Designing a minibinder against Kushneria succinylglutamate desuccinylase

The binder covers a surface of Kushneria succinylglutamate desuccinylase formed by a helix near the start of the chain, its flanking loops, and side chains from later segments. Hydrophobic patches lie among charged residues, and the 93-residue binder meets them with its first and third helices.

Target sequence: MSPSSTLETPEPALLMARELATIFDADREIAIAARTLTADLAASVDAQCRTARGWSIALEGAPEAALEAELRERLPVPEQAQALVEDVMGLARLMASMLEATELRLRLRLLEDTMCPRFHCDNVAVRLVTSWLGPGSEWLPEHALDRRGLGAPSSDKPAIVVDSTAIERLDTGDVALIKGSAWHGEGRGGLVHRSPALEPGQRRLMMSIDPL

Starting binder: MFDFNLSPEEFEQYASLILEAFEEVKELFAEGGDDDRDERRELIRELLELIRKFLREISSGDASRETLRSFFSEIYFVLLRFKARLQRRRYRR

This is the structural model for those sequences.
Amino acid sequence: MSPSSTLETPEPALLMARELATIFDADREIAIAARTLTADLAASVDAQCRTARGWSIALEGAPEAALEAELRERLPVPEQAQALVEDVMGLARLMASMLEATELRLRLRLLEDTMCPRFHCDNVAVRLVTSWLGPGSEWLPEHALDRRGLGAPSSDKPAIVVDSTAIERLDTGDVALIKGSAWHGEGRGGLVHRSPALEPGQRRLMMSIDPL
Amino acid sequence: MFDFNLSPEEFEQYASLILEAFEEVKELFAEGGDDDRDERRELIRELLELIRKFLREISSGDASRETLRSFFSEIYFVLLRFKARLQRRRYRR
């Protein structure tokens, strides 16, 4: 028996789609597709992060040529943006397909400070998140939290975190879909999560995508 | 010769993904019965269009390893989209 060529795996996009599609399971609040950035993507990210200050881009539209062109134009270093733009557009198209959304809201941010340090639940139905640089969001499984603590701090509220050893964190490169309170209706449920702490001088490049 | 240059292992991996999604969609249609008739018809139409596209590419002589990979990928994404659609309808019922 001669060895055959066995080294190809399914496209990373198919594996990502399979993992992210689990978000539609009733008892799941987060779906995670783990990944390591390719060298080309990492280099493109690096180029966009070599700015004197952080930056923010907010775009809306269908995940097609017009949105792609606007994204490329607004990035700090358009001539080195190709791999990052391709990644953004691939994730946007995947999300639009899965949710059958015609338009999306994209937000890319190069952060220099911790954005949302308190555990909270998003008010949207579902959101895609990823970090190309720096740590990913932290989150709690349902058994490790007390939802009565959510919202504005008050001495009358219990602590949100019941078991701090259960705090999970997304790795750099991971792509996640997370449910918000609007998914379940009446402001119930949804993933309880927060922004990761940044060390002094550390930066984080992240993106969120919302269906419109 | 239409040797798409996929190893038996690669073929089995694509087939496993597609079969898993297919069985999930089939179960969701069974649960929905006649309520999902239009969705079932749409799925069949989309799958037939993918098969027709694939067959045209083969008959033109331009078939390659990417032709088969693209076909498997498109089938899989259609099945996932319909799975998501049917699951969402369950939430709203």

All structures and binding outcomes here come from computation, not experiment. Each candidate is built on the baseline, the best design so far, and compared with it.

1. In binder helix 1, Glu10 lies against the like-charged target Glu8, and Glu20 grazes target Arg18. If E10K/E20N were the only difference from the baseline, would binding remain the same? Prediction: No, it would fall sharply. The candidate cannot be placed reliably on the target, so no contacts explain the loss. The baseline stays.

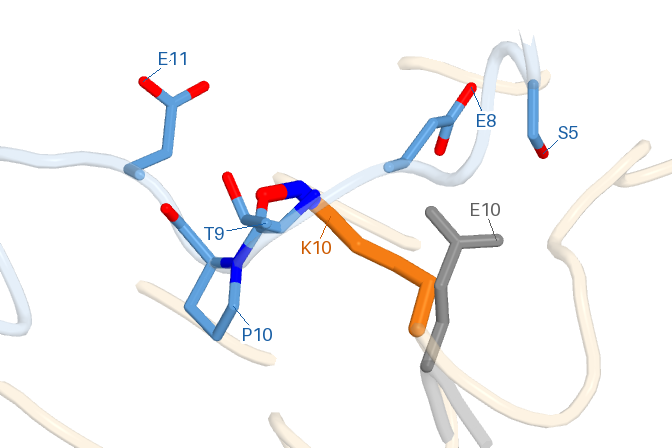
E10K near target Glu8, Thr9 and Glu11, with the old side chain gray, the new one orange and target residues blue. Here and below, any dashes link polar atoms that lie close in one sampled model; only those that persist from model to model count as bonds in the text.

2. Binder Ala84, in helix 3, rests on target Phe24. Is A84G better, worse or the same as the baseline for binding? Prediction: Better, and it is carried forward. Gly84 hardly reaches Phe24, and binder Arg88 loses a hydrogen bond to the backbone of target Met98. These losses do not explain the gain, though removing a methyl group may let the helix settle differently.

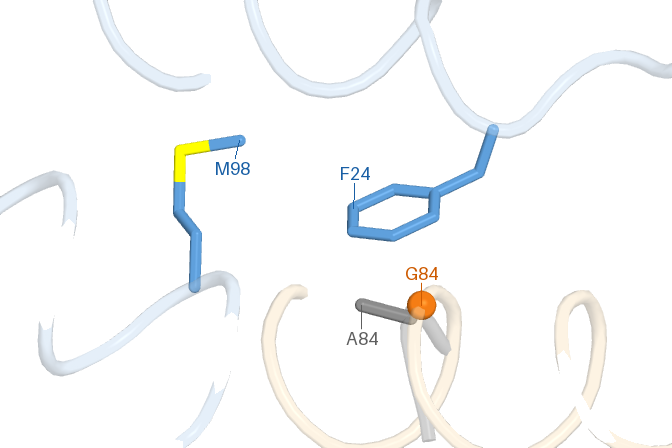
A84G with target Phe24 and Met98.

3. Late in binder helix 3, Gln87 touches target Phe24 and hydrogen-bonds to Asp25. Binder Tyr91 contacts target Ala26 and Trp183 and hydrogen-bonds to His184. Where does Q87A/Y91A land relative to the baseline? Prediction: Above it, and both substitutions are kept. Ala87 retains target Phe24 and Ala91 retains Trp183. Binder Lys83 now reaches target Phe24 and the Ala21 backbone, while binder Phe77 trades target Ala13 for Leu94. Smaller side chains may allow a closer fit, though neither can be credited alone.

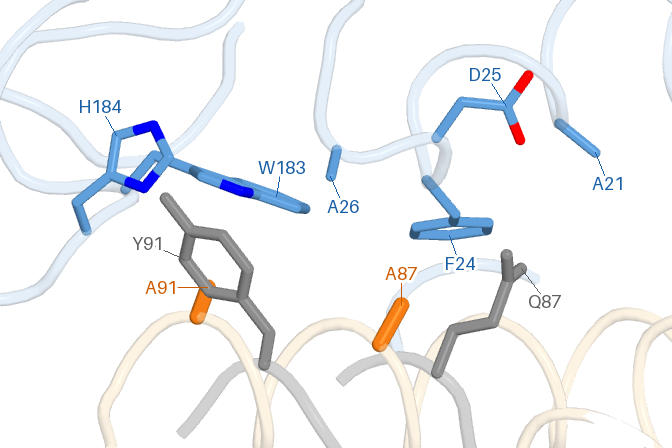
Q87A/Y91A with target Phe24, Asp25, Trp183 and His184.

4. Binder Tyr14, in helix 1, lies against target Pro10 and Leu14. Would Y14R count as an affinity-maturing change? Prediction: No, affinity stays about flat, and the baseline stands. Arg14 forms a salt bridge with target Glu11, to which binder Ser73 gains a hydrogen bond. These polar gains may just offset the lost ring packing.

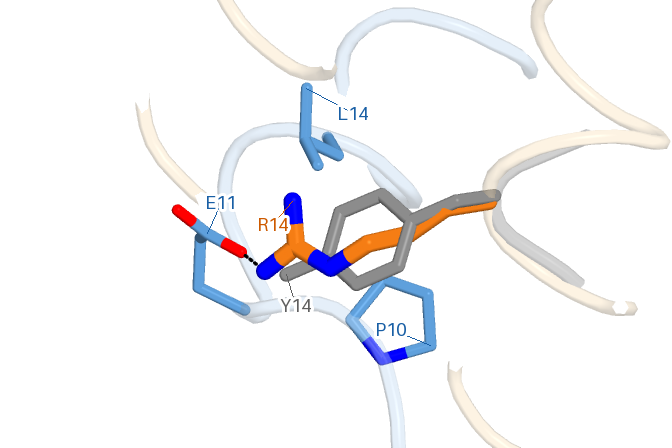
Y14R with target Pro10, Glu11 and Leu14.

5. Binder Leu17, in helix 1, contacts target Pro10, Leu14 and Arg18. Would L17M compromise the binder's hold? Prediction: Unlikely; the hold stays about the same. Met17 exchanges target Pro10 for Leu15 and keeps the other contacts, suggesting that either hydrophobic side chain fits. Leucine remains.

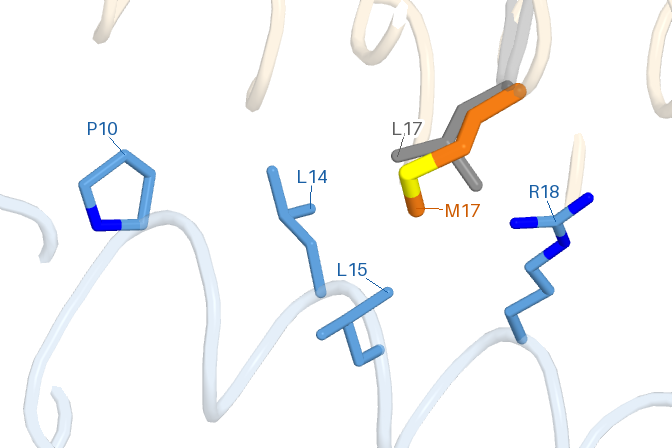
L17M with target Pro10, Leu14, Leu15 and Arg18.

6. Along binder helix 3, Tyr76 contacts target Leu14 and Arg18, Arg85 forms a salt bridge with target Glu100, and Ala91 touches target Trp183. Does Y76F/R85Y/A91T retain less affinity than the baseline? Prediction: Yes, far less, and it is dropped. Phe76 keeps its partners, but Tyr85 only brushes Glu100 and Thr91 has no lasting contact. Salt bridges from binder Glu20 and Lys83 also disappear. Lost charge pairing is a plausible cause.

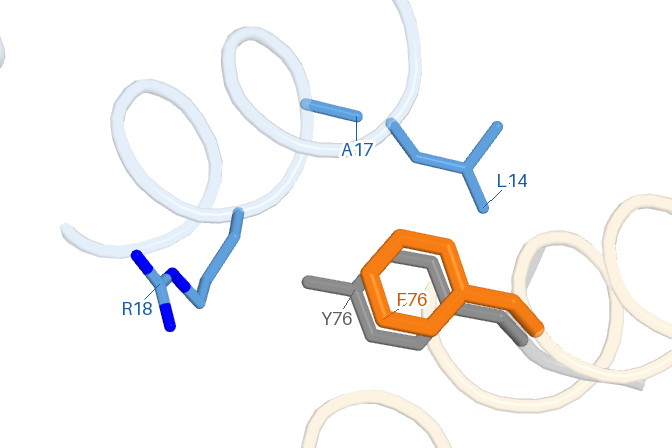
Y76F with target Leu14, Ala17 and Arg18.

7. Binder Gln13 in helix 1 touches target Pro10, Ser59 in helix 2 has no regular partner, and Ala87 in helix 3 touches target Phe24. With Q13R/S59A/A87Q as the only difference, would binding remain the same? Prediction: No, it would decrease, so the baseline holds. Arg13 adds a hydrogen bond to the target Glu8 backbone and Gln87 regains target Asp25, but binder Glu20 loses its salt bridge to target Arg18. Restoring glutamine may undo part of candidate 3's fit.

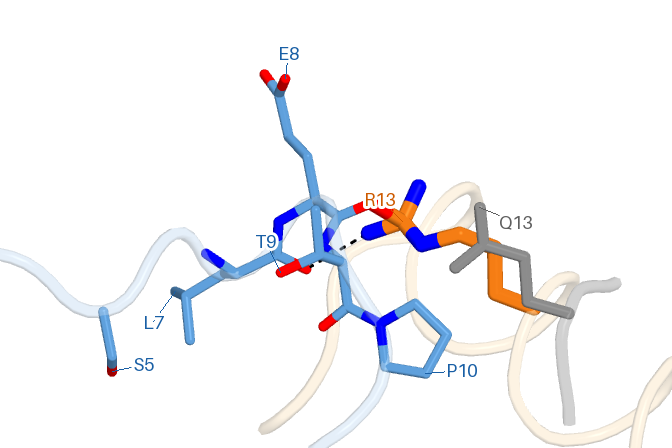
Q13R with target Glu8, Thr9 and Pro10.

8. Binder Glu24, in helix 1, sits near another negative charge, target Asp25. Is E24Y better, worse or the same for binding? Prediction: Worse, so glutamate stays. Tyr24 replaces the apparent repulsion with a hydrogen bond to Asp25. That looks favorable, and the contacts leave the loss unexplained.

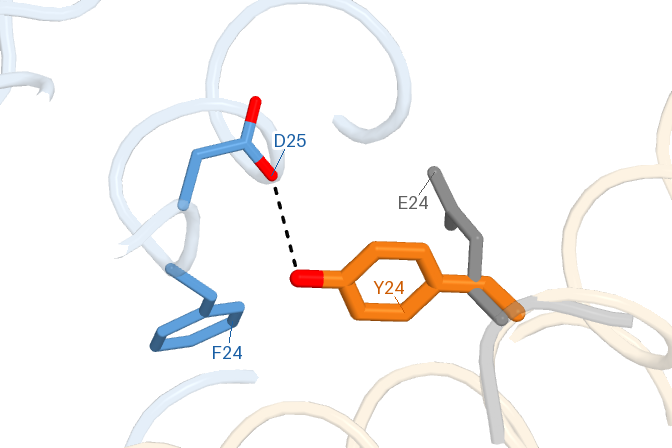
E24Y with target Phe24 and Asp25.

9. Binder Ser7, in a loop, hydrogen-bonds to target Glu8, while Phe77 in helix 3 sits against target Leu14, Ala17 and Leu94. Where does S7T/F77M land relative to the baseline? Prediction: Above it, and both are carried forward. Thr7 makes no stable contact, Met77 keeps all three partners, and binder Tyr14 and Ser73 gain hydrogen bonds to target Glu11. Flexible methionine may suit this hydrophobic patch better, but the substitutions are not tested separately.

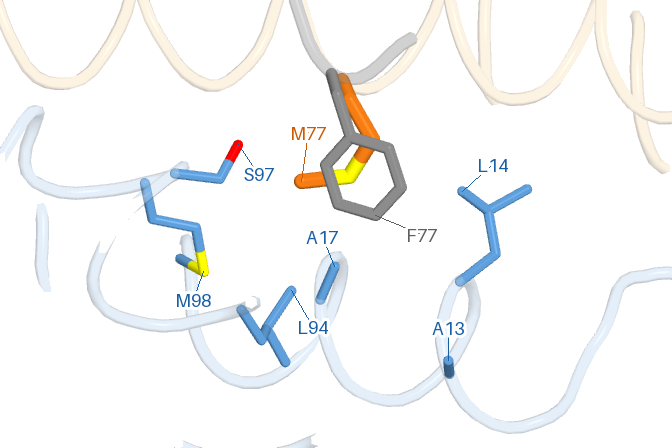
F77M with target Leu14, Ala17 and Leu94.

10. In binder helix 1, Tyr14 now contacts target Thr9, Pro10 and Leu14 and hydrogen-bonds to Glu11. Binder Glu24 remains near target Asp25. Would Y14R/E24Y mature affinity? Prediction: No, it erodes affinity severely and is discarded. Tyr24 bonds to Asp25, but Arg14 only skims the target, without its earlier salt bridge, and binder Met77 loses target Leu14. Uncompensated loss of packing probably adds to the cost of E24Y.

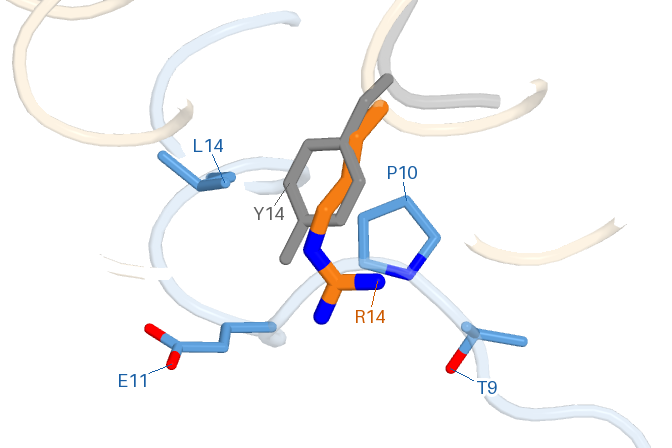
Y14R with target Thr9, Pro10, Glu11 and Leu14.

11. In binder helix 3, Tyr76 and Met77 together cover target Leu14, Ala17, Arg18 and Leu94, while Arg92 has no consistent partner. Would Y76R/M77R/R92E compromise the hold? Prediction: Yes, badly, so the baseline stays. No trustworthy bound arrangement emerges. The likely problem is burying two positive charges against hydrophobic residues and beside target Arg18.

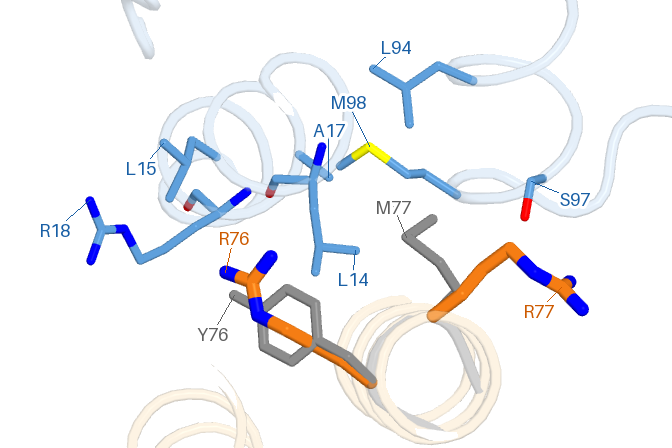
Y76R/M77R laid onto the baseline's pose, with target Leu14, Ala17, Arg18 and Leu94.

12. Binder Arg69, Lys83 and Arg85, all in helix 3, form salt bridges with target Glu11, Asp25 and Glu100 respectively. Lys83 also meets target Phe24 and the Ala21 backbone. Does R69H/K83I/R85H retain less affinity? Prediction: Yes, much less, and none is kept. His69 disengages, Ile83 keeps only Phe24, and His85 hydrogen-bonds to Glu100. Binder Arg81 gains a salt bridge to Glu100, apparently too little to replace those lost.

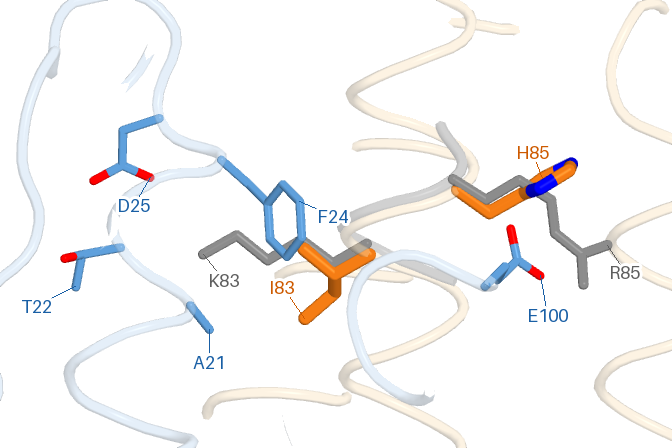
K83I/R85H with target Ala21, Phe24, Asp25 and Glu100.

13. In binder helix 3, Arg65 grazes target Thr9, Tyr76 contacts target Leu14 and Arg18, and Met77 contacts target Leu14, Ala17 and Leu94. If R65K/Y76L/M77A were the only difference, would binding remain the same? Prediction: No, it would drop steeply, leaving the baseline in place. Leu76 keeps only Leu14, while Lys65 and Ala77 make no lasting contact. The smaller residues at 76 and 77 probably leave the hydrophobic patch underfilled.

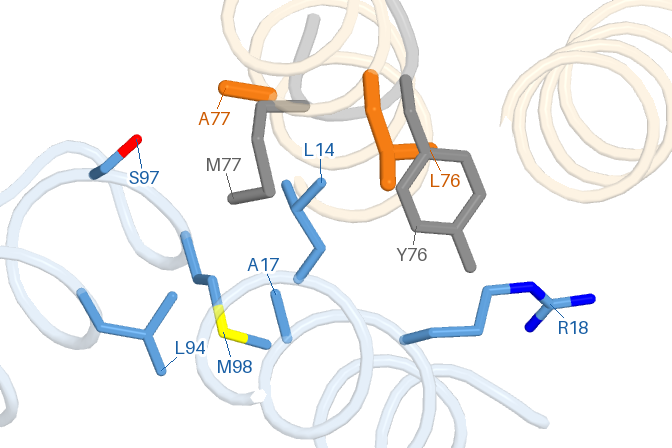
Y76L/M77A with target Leu14, Ala17, Arg18 and Leu94.

14. Binder Glu10 in helix 1 touches target Thr9, and Arg85 in helix 3 pairs with target Glu100. Is E10S/R85Y better, worse or the same for binding? Prediction: Worse, and it is set aside. Ser10 makes a backbone-to-backbone hydrogen bond with target Glu8, while Tyr85 merely rests against Glu100. Binder Tyr14 and Ser73 lose their bonds to target Glu11. New contacts around Glu8 seem not to repay these losses.

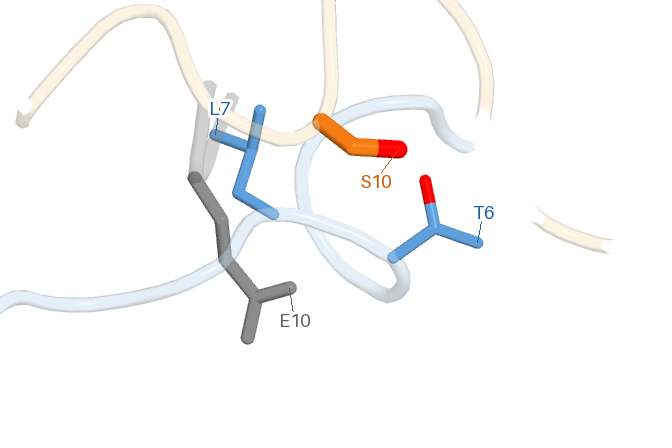
E10S near target Thr6 and Leu7, with the old binder laid onto the new pose.

15. Binder Gln13 in helix 1 touches target Pro10. In helix 3, Arg69 forms a salt bridge with target Glu11, while Ser73 hydrogen-bonds to it and touches target Leu14. Where does Q13R/R69E/S73A land relative to the baseline? Prediction: Above it, and all three are adopted. Arg13 takes over the Glu11 salt bridge, Glu69 hydrogen-bonds to target Thr9 and touches Pro10, and Ala73 meets target Pro10 and Leu14. Arg13 lacks this bridge in candidate 7, so its value may depend on the accompanying substitutions.

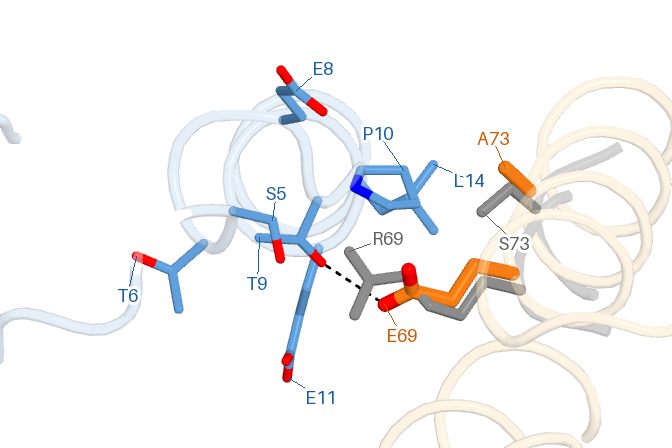
R69E/S73A with target Thr9, Pro10, Glu11 and Leu14.

16. In binder helix 1, Leu17 contacts target Leu14, Leu15 and Arg18, and Glu20 forms a salt bridge with that arginine. Would L17I/E20I mature affinity? Prediction: No, it erodes affinity greatly and is not kept. Ile17 reaches only Leu14, Ile20 has no stable partner, and binder Tyr14 and Glu69 lose their bonds to target Thr9. Reduced packing and the missing salt bridge may both contribute.

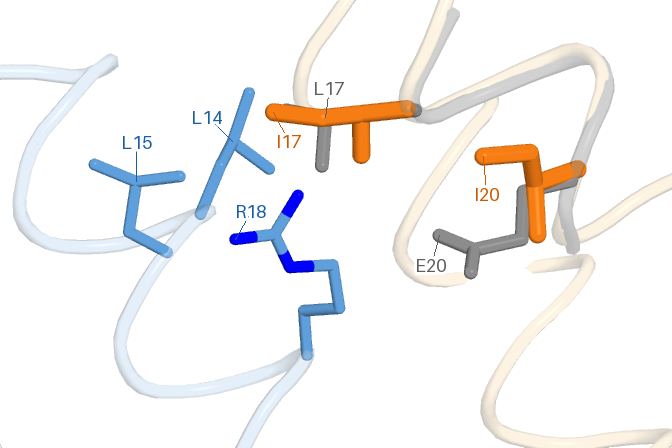
L17I/E20I with target Leu14, Leu15 and Arg18.

The best design is candidate 15, which carries S7T/Q13R/R69E/S73A/F77M/A84G/Q87A/Y91A. It is predicted to bind far better than the starting binder, with a confidently modelled interface.

Final binder: MFDFNLTPEEFERYASLILEAFEEVKELFAEGGDDDRDERRELIRELLELIRKFLREISSGDASRETLESFFAEIYMVLLRFKGRLARRRARR

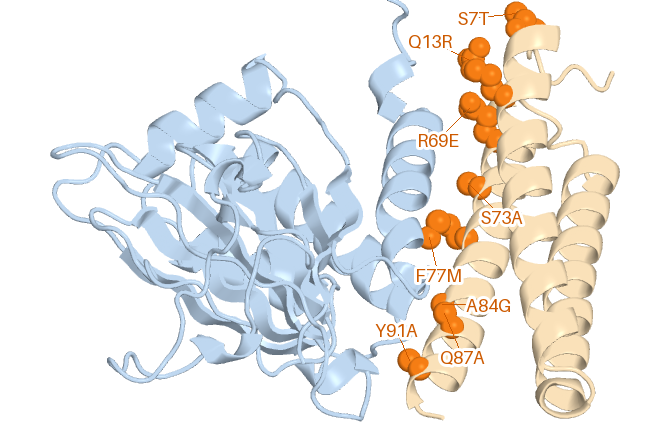
The final complex, with the target pale blue, the binder pale orange and side chains that differ from the start as orange spheres.

The predictions favor a hydrophobic core around target Leu14, supplied by binder Tyr14, Leu17, Ala73, Tyr76 and Met77 and extended by Leu80 over target Ala17 and Ala21. Position 17 accepts leucine or methionine, and tyrosine is the safer choice at 14. An aromatic ring at 76 and a sizable nonpolar residue at 77 are favored, since candidates that shrink or charge both fare much worse.

Around that core, the favored design pairs charges: binder Arg13 with target Glu11, Glu20 with target Arg18, Lys83 with target Asp25, and Arg85 and Arg88 with target Glu100. Near target Phe24 and Trp183 it stays small, with glycine at binder position 84 and alanines at 87 and 91. Only the glycine's benefit is shown in isolation.

The predictions argue against adding bulk back at these small positions, giving up those salt bridges without replacement, or assuming that a new hydrogen bond, like that of binder Tyr24, must improve a design.